Mutating an antibody Fv against a Bacillales DNA-binding protein

Target, a DNA-binding protein from Bacillales (possibly a single domain): MKEIDKYMTPSEAAFYWGIPRETIKNKYSPSLMNEKQINDLKRMLQEGLVKYFLHPEGKRKEWIISRQAMYEWFGEPKGK

Starting Fv: VH: QITLKESGPTLVKPTQTLTLTCTFSGFSLDTVKSVTSWIRQPPGKALEWLASISNDDDKAYNPSLKSRLTVTKDTSKNQVVLTMTNMDPVDTATYYCARKAVHKNFYWGQGTLVTVSS VL: DIQMTQSPSSLSTSVGDRVTITCRASQDILAELAWYQQKPGKAPKLLIYDAETEQSGVASRFSGSGSGTDFTFTISSLQPEDVATYFCQQLWGMKTTFGQGTKLEIK

Computed backbone of the complex, before any changes:
Amino acid sequence: MKEIDKYMTPSEAAFYWGIPRETIKNKYSPSLMNEKQINDLKRMLQEGLVKYFLHPEGKRKEWIISRQAMYEWFGEPKGK
Amino acid sequence: QITLKESGPTLVKPTQTLTLTCTFSGFSLDTVKSVTSWIRQPPGKALEWLASISNDDDKAYNPSLKSRLTVTKDTSKNQVVLTMTNMDPVDTATYYCARKAVHKNFYWGQGTLVTVSS
Amino acid sequence: DIQMTQSPSSLSTSVGDRVTITCRASQDILAELAWYQQKPGKAPKLLIYDAETEQSGVASRFSGSGSGTDFTFTISSLQPEDVATYFCQQLWGMKTTFGQGTKLEIK
Repeated sequence: MKEIDKYMTPSEAAFYWGIPRETIKNKYSPSLMNEKQINDLKRMLQEGLVKYFLHPEGKRKEWIISRQAMYEWFGEPKGK
Repeated sequence: QITLKESGPTLVKPTQTLTLTCTFSGFSLDTVKSVTSWIRQPPGKALEWLASISNDDDKAYNPSLKSRLTVTKDTSKNQVVLTMTNMDPVDTATYYCARKAVHKNFYWGQGTLVTVSS
Repeated sequence: DIQMTQSPSSLSTSVGDRVTITCRASQDILAELAWYQQKPGKAPKLLIYDAETEQSGVASRFSGSGSGTDFTFTISSLQPEDVATYFCQQLWGMKTTFGQGTKLEIK
């Protein structure tokens, strides 16, 4: 597996896991999280399991999700 | 169309307990990840967050008021309820409920003025 | 708990001027910040969410920027109908806090 293939857009993650994009988005939407979930997201950001980019002129955040983050959140892929 | 409406007494005497209800229309509390919050605003002053409750029944309280606050929900009635004990004239404010979900579902009720006086 | 420091507390300027209001968070909140307009006797009106994203139906002269701890709200060309109080809200988790507000007036 190439190093870059360890990371995905939310659309790719949804496709490979067979999970709705909205369900995945809940895992990186801080405003809806309890304290435990917030601390978990902070850890994942620090460990490089997820990242986001907000272009200075951009209108929305762009997220990149690792395969490891998906395994931690949802377990093994089920989508084909 | 999603709406939120606050209801409860508009006049409360000092030491009494206030109970406010936030009722949702056009939306079910249990169907999506969401947080409902109670926020108040004394006349001419800044907004102050009181409490929040999630669809999963997680709760959070303003630390300075925590001993006086209880937030609960009743999903069968599409309601979130705030209880605040030992009311004082300084608690006179407009009380709002507000809700956030994913995808920009961020709504405020109209607010209800609660006056606390002898 | 996360404190929001908003400045200035009041601002008086002329129609057509550029208005800038800032909020600073006491810790990193990524982009979990909203900006509101509130007129007397009304509920707050959401203008900007996720720090930079305009709410649907909001005039293009309103904008937001920033991430982490420092956030800016801008009105590119002040209009008479923009007289109101403006404030930020942090949404880092279920505990939320508000800036103290900026009362905006026309000279």

The site centred on a target loop running from Ser29 to Asn34, its flanking helices, and a second loop carrying Leu54 and the basic run Lys59, Arg60 and Lys61. Binder residues are prefixed H: or L: for the heavy or light chain, target residues have no prefix, and numbering is sequential along each chain. Nothing was measured experimentally; all structures and binding effects were computed. Each step applied script-chosen mutations to the parent sequence, meaning the best design up to that point.

Step 1. H:Asp58Tyr/L:Gly93Ser changed two contacts with the first loop. H:Asp58 in CDR-H2 had hydrogen-bonded to Asn34, and L:Gly93 in CDR-L3 had made a backbone-to-backbone hydrogen bond with Pro30. Taken as a pair, the mutations appeared to disfavor binding in the prediction, and were dropped. No reliable pose emerged. Losing the carboxylate or crowding the backbone bond could each have been responsible.

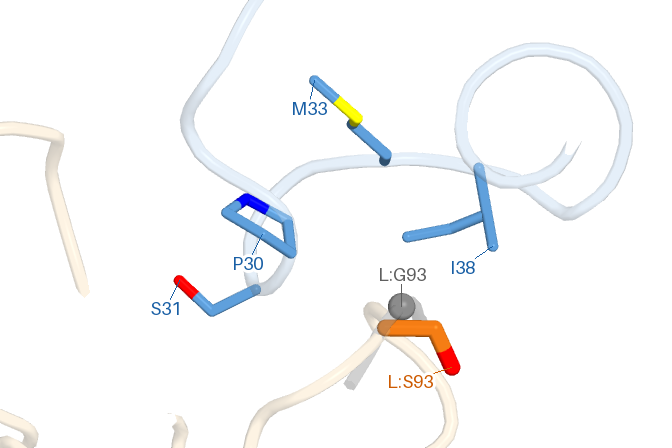
L:Gly93Ser, with the old residue in gray, the new one in orange, and target Pro30, Ser31, Met33 and Ile38 in blue. Here and below, any dashes link polar atoms that lie close in one sampled model; a bond that most other predictions lack is treated as absent in the text.

Step 2. L:Asp50Tyr replaced a CDR-L2 aspartate that had only grazed Lys61. With this mutation, affinity for the target was expected to decrease, so the parent sequence stood. The tyrosine could not be placed with confidence. A small acid plausibly suited the neighborhood of a lysine better than a bulky neutral ring did.

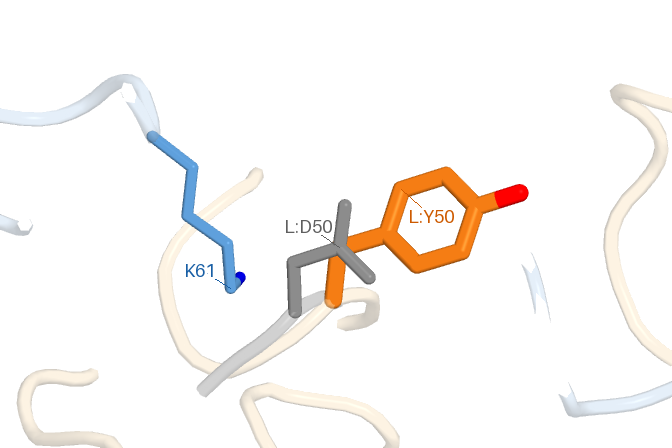
L:Asp50Tyr beside target Lys61.

Step 3. L:Glu54Leu altered a CDR-L2 residue with no persistent target contact. Bearing this substitution, the binder was predicted to bind with about the same strength, and the parent sequence was retained. Leucine found no steady partner either, suggesting that this side chain mattered little.

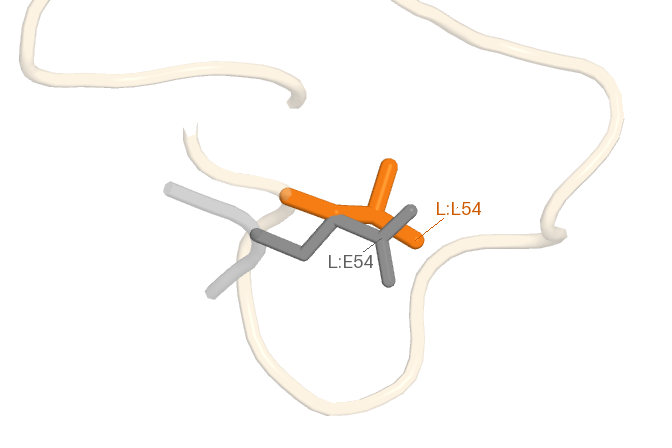
L:Glu54Leu, with no target residue near enough to draw.

Step 4. L:Leu91Gly/L:Lys95Phe changed CDR-L3, where L:Leu91 had rested against Ser31 and L:Lys95 had brushed Glu35. Within the binder, the double change sharply decreased predicted affinity, and it was discarded. The modelled pose was uncertain. Glycine may have removed packing and loosened the loop, while phenylalanine removed a positive charge near an acid, but the two effects were not separated.

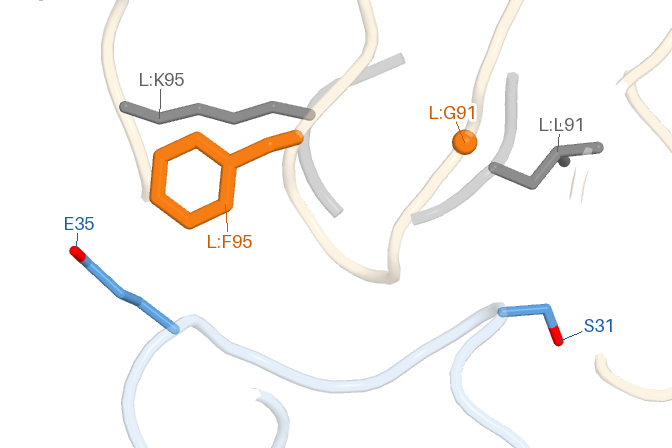
L:Leu91Gly/L:Lys95Phe with target Ser31 and Glu35.

Step 5. L:Glu52Met/L:Gly93Pro replaced a CDR-L2 glutamate lying against Leu54 and the glycine bonded to Pro30. For binding to the target, the pair was computed to be detrimental, and was not kept. There was no dependable pose to inspect. Proline lacks an amide hydrogen and restricts the backbone, so it may have disrupted the bond to Pro30, although a cost from methionine could not be excluded.

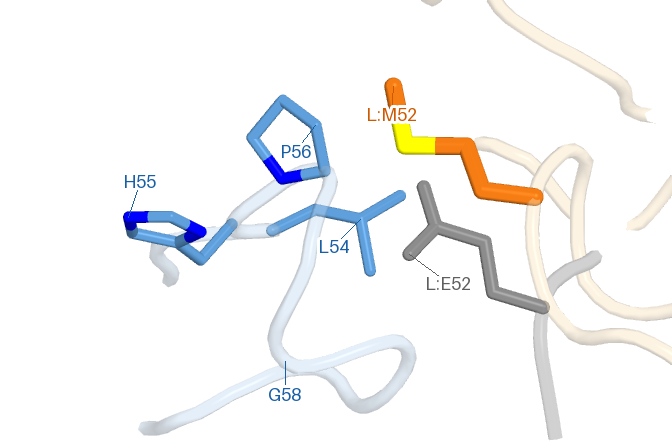
L:Glu52Met near target Leu54, His55, Pro56 and Gly58.

Step 6. L:Gly93Asp changed only the glycine whose backbone met Pro30. Compared with the parent sequence, it was predicted to reduce affinity greatly, and was rejected. The complex could not be modelled confidently. The likely inference was that this close backbone approach left little room for a side chain, or required a conformation that glycine adopts most easily.

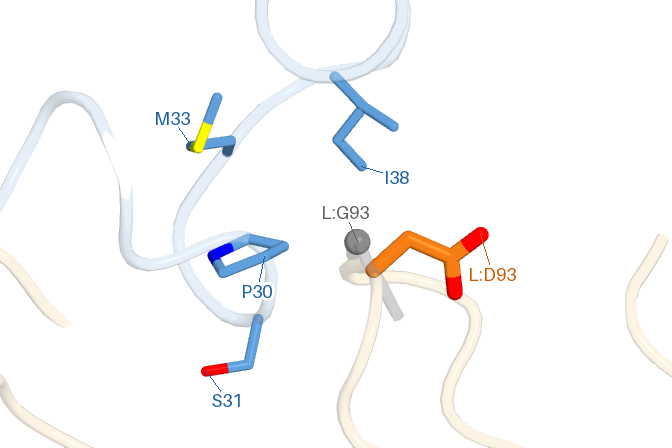
L:Gly93Asp among target Pro30, Ser31, Met33 and Ile38.

Step 7. L:Ala31Gly/L:Gly93Leu removed a CDR-L1 methyl group that had touched Lys61 and added a large side chain opposite Pro30. Taken together, the mutations appeared to disfavor modelled binding strongly, leaving the parent sequence in place. No trustworthy pose was obtained. The result fitted a need for glycine at L:93, though the contribution of L:Ala31Gly remained unknown.

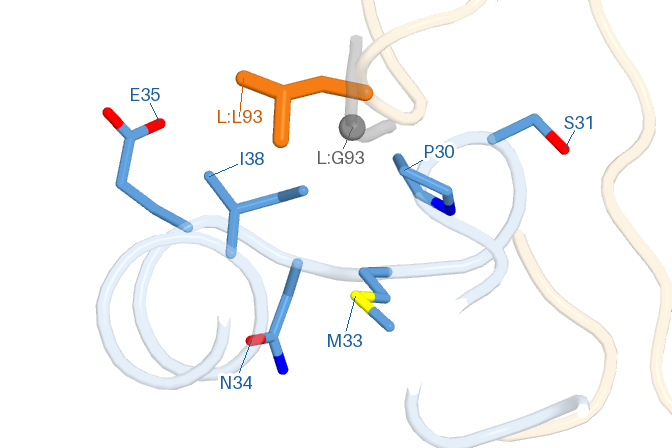
L:Gly93Leu with target Pro30, Ser31, Met33, Asn34, Glu35 and Ile38.

Step 8. L:Trp92Phe shrank the CDR-L3 aromatic that had nestled against Pro30, Ile38 and Lys42. With this exchange, affinity was expected to stay roughly put, and the parent sequence kept its tryptophan. Phenylalanine touched the same three residues, and L:Gln27 gained a hydrogen bond to Lys42. Either ring seemed able to cover this largely nonpolar patch.

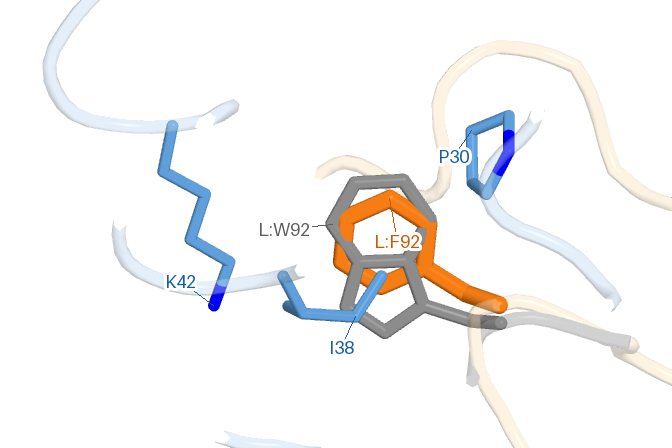
L:Trp92Phe against target Pro30, Ile38 and Lys42.

Step 9. L:Ala31Asp/L:Met94Thr changed the alanine beside Lys61 and a CDR-L3 methionine that had lain along Met33 and Asn34, with a backbone-to-backbone hydrogen bond to Met33. Bearing both substitutions, the binder was predicted to bind much less strongly, and neither was kept. The new contacts were unresolved. A short, branched threonine might have distorted CDR-L3, or aspartate might have fitted poorly despite the nearby positive charge.

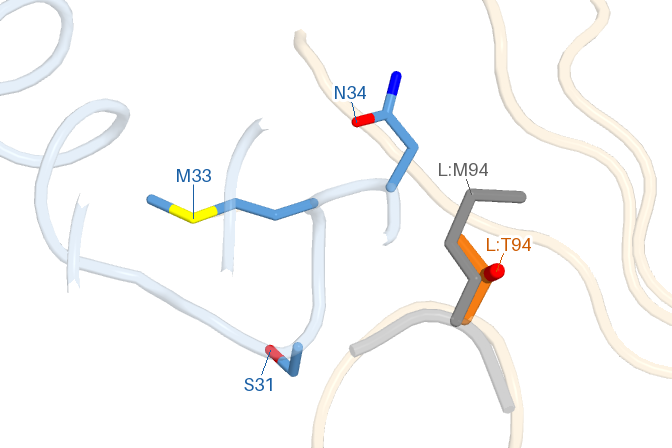
L:Met94Thr near target Ser31, Met33 and Asn34.

Step 10. H:Lys104Asp reversed the charge of a CDR-H3 residue that had made no steady target contact. Within the binder, this change increased computed affinity, and the variant became the parent sequence. The aspartate also lacked a persistent partner, so direct contacts did not explain the gain. Longer-range electrostatics may have done so, given the many basic residues at the site.

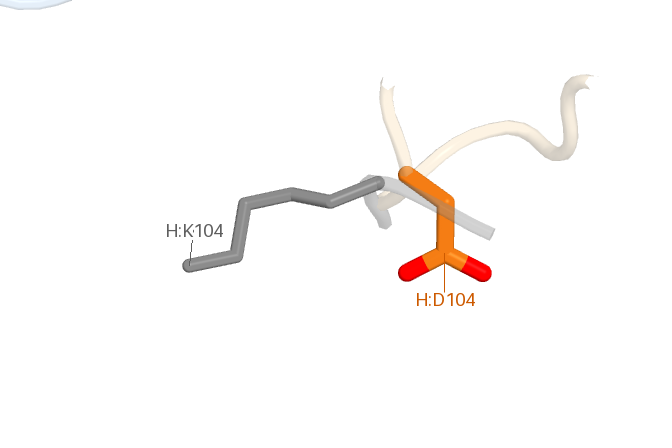
H:Lys104Asp, with no target residue close enough to show.

Step 11. L:Thr53Ile replaced a CDR-L2 threonine that had hydrogen-bonded to the backbone of Gly58 and Lys59. For binding to the target, the mutation was predicted to be about neutral, and it was not adopted. Isoleucine instead leaned on Leu54, Lys59 and Arg60. The added packing probably offset the lost hydrogen bonds.

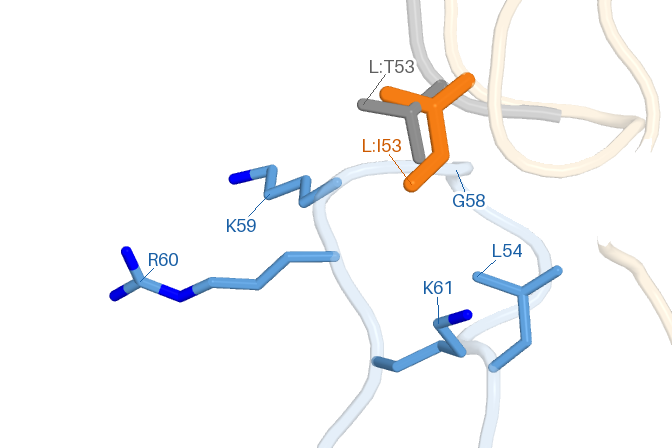
L:Thr53Ile with target Leu54, Gly58, Lys59, Arg60 and Lys61.

Step 12. H:His103Val/L:Asp50Tyr replaced a CDR-H3 histidine resting on Glu22 and an aspartate that, in this parent sequence, formed a salt bridge with Lys61. Compared with that parent, the pair was predicted to reduce affinity, and was dropped. Valine only skimmed Lys25, tyrosine scarcely reached Lys61, and L:Leu91 lost its packing against Ser31. The missing salt bridge offered an explanation consistent with step 2, but the histidine's own importance was not established.

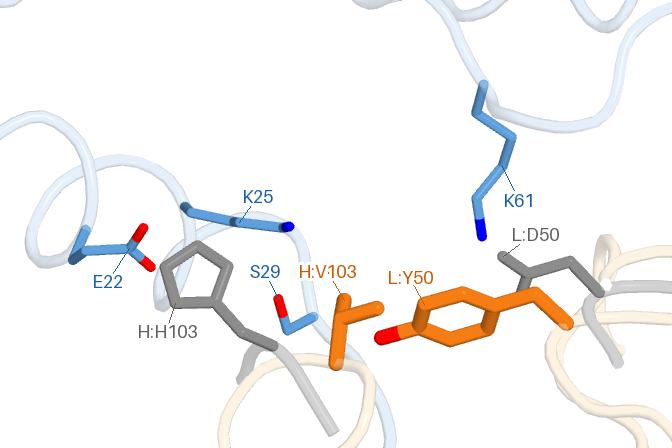
H:His103Val/L:Asp50Tyr with target Glu22, Lys25, Ser29 and Lys61.

Step 13. L:Leu91Ile moved the branch point of a residue that had both packed against Ser31 and shared a backbone hydrogen bond with it. Taken on its own, the mutation appeared to disfavor predicted binding, so leucine stayed. Isoleucine kept the packing but lost the hydrogen bond. Its different shape may have shifted how CDR-L3 sat against the target loop.

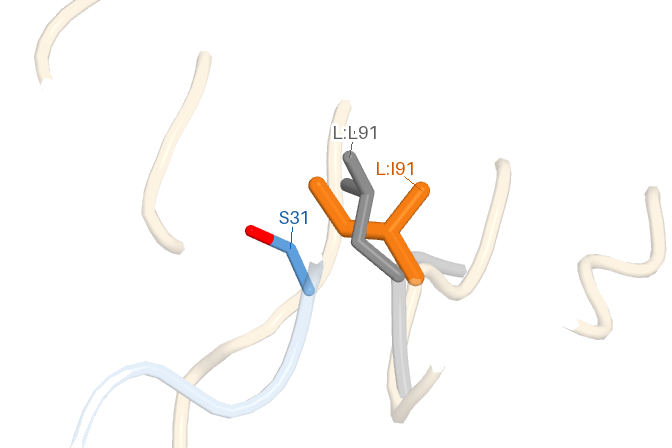
L:Leu91Ile beside target Ser31.

Step 14. H:Lys100Thr/L:Glu52Val removed two charges. H:Lys100 in CDR-H3 had hydrogen-bonded to Ser31 and lain against Ser31 and Leu32, while L:Glu52 had contacted Leu54. With both mutations, affinity was expected to increase, and they joined H:Lys104Asp in the parent sequence. Threonine made only glancing contact with Ser31 and Leu32, H:Val102 lost its contact with Leu32, and L:Val52 still met Leu54. No new contact accounted for the gain. Valine may have been a better nonpolar partner for Leu54, or removing a lysine may have eased repulsion from the basic site; neither was tested alone.

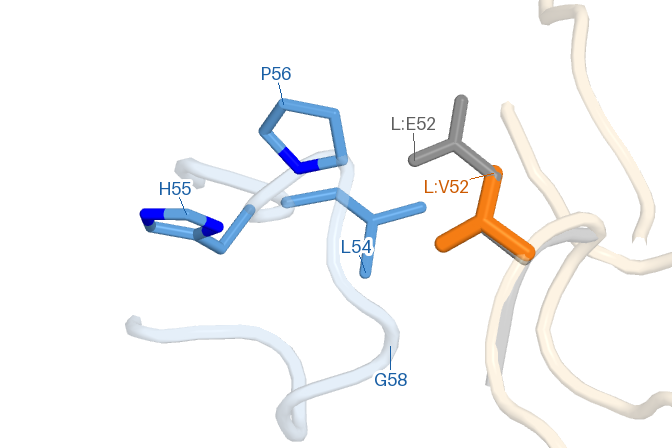
L:Glu52Val near target Leu54, His55, Pro56 and Gly58.

Step 15. H:Thr31Ser/H:Ala101Asp changed a CDR-H1 threonine with no steady contact and a CDR-H3 alanine that had just brushed Leu32. Bearing these substitutions, the binder was predicted to bind more strongly, and both were carried forward. Serine still had no stable partner, and aspartate still only brushed Leu32. Nearby, however, H:Val102 now packed against Asn26, and H:Asp104 formed salt bridges with Lys25 and Arg60. The added acid may have repositioned CDR-H3 or drawn it toward the basic surface, although a contribution from the serine remained possible.

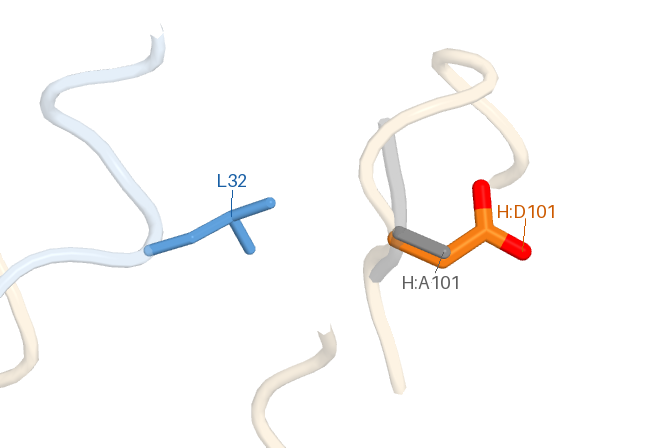
H:Ala101Asp beside target Leu32.

Step 16. L:Thr53Asp/L:Leu91Thr altered two light-chain loops. L:Thr53 had hydrogen-bonded to the Lys59 backbone and rested on Lys59 and Arg60, while L:Leu91 only lightly touched Pro30 and Ser31 in this parent sequence. Within the binder, the combined change greatly decreased computed affinity, and it was rejected. L:Asp53 made only marginal contact with Gly58, Lys59 and Arg60. The salt bridge from H:Asp104 to Arg60 disappeared, as did the packing of H:Val102 on Asn26 and of L:Ala31 on Leu54. L:Thr91 gained a backbone hydrogen bond with Ser31 and L:Glu54 a salt bridge with Lys59, but these apparently could not make up for a wider loss of fit. Either mutation could have caused that shift.

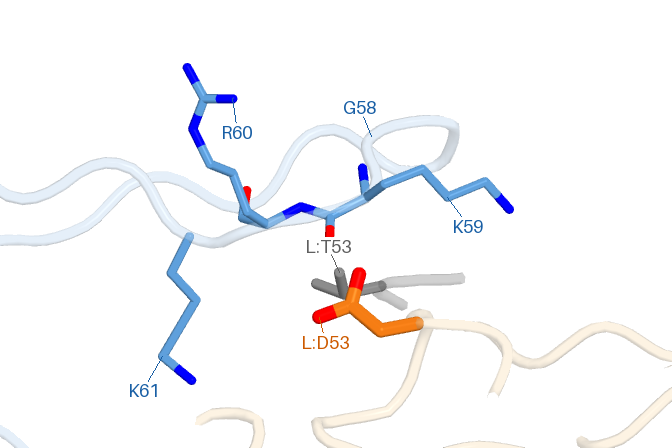
L:Thr53Asp with target Gly58, Lys59, Arg60 and Lys61.

The best design overall came from step 15. It carried H:Thr31Ser/H:Lys100Thr/H:Ala101Asp/H:Lys104Asp/L:Glu52Val, had a confidently modelled interface, and was predicted to bind far better than the starting Fv.

Final Fv: VH: QITLKESGPTLVKPTQTLTLTCTFSGFSLDSVKSVTSWIRQPPGKALEWLASISNDDDKAYNPSLKSRLTVTKDTSKNQVVLTMTNMDPVDTATYYCARTDVHDNFYWGQGTLVTVSS VL: DIQMTQSPSSLSTSVGDRVTITCRASQDILAELAWYQQKPGKAPKLLIYDAVTEQSGVASRFSGSGSGTDFTFTISSLQPEDVATYFCQQLWGMKTTFGQGTKLEIK

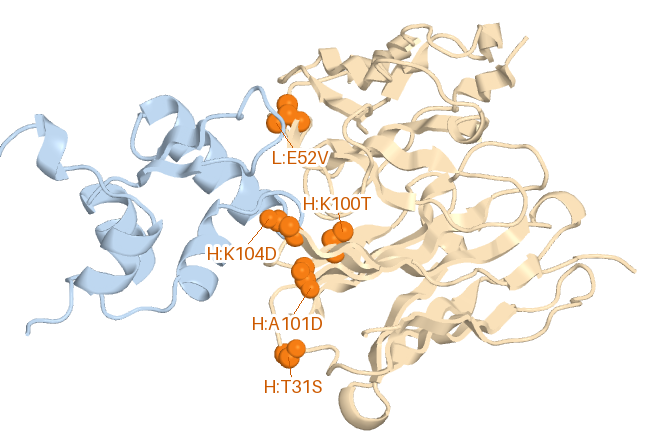
The whole final complex, with the target in pale blue, the binder in pale orange, and side chains that differ from the start as orange spheres.

For this target, the predictions favored an acidic CDR-H3 and well-placed carboxylates facing the basic residues. In the final model, H:Asp104 bridged Lys25 and Arg60, while L:Glu32 and L:Asp50 paired with Lys61. Elsewhere along the second loop they favored neutral residues: L:Val52 against Leu54, though it arrived as half of a pair, and threonine or isoleucine at L:53.

At the first loop, they favored glycine at L:93 for the backbone bond to Pro30, an aromatic ring at L:92 over Pro30, Ile38 and Lys42, and leucine at L:91. Further support came from H:Lys33 and H:Val35 on Leu32, H:Asp58 on Asn34, H:Val102 and H:His103 on the Glu22 helix, and L:Tyr49 on Arg60, although none of these was varied alone.

The predictions argued against any side chain at L:93, tyrosine at L:50, isoleucine at L:91 and lysine at H:104. They also gave no support to adding acids indiscriminately: both pairs that put aspartate at L:31 or L:53 fared far worse, despite the basic target residues nearby.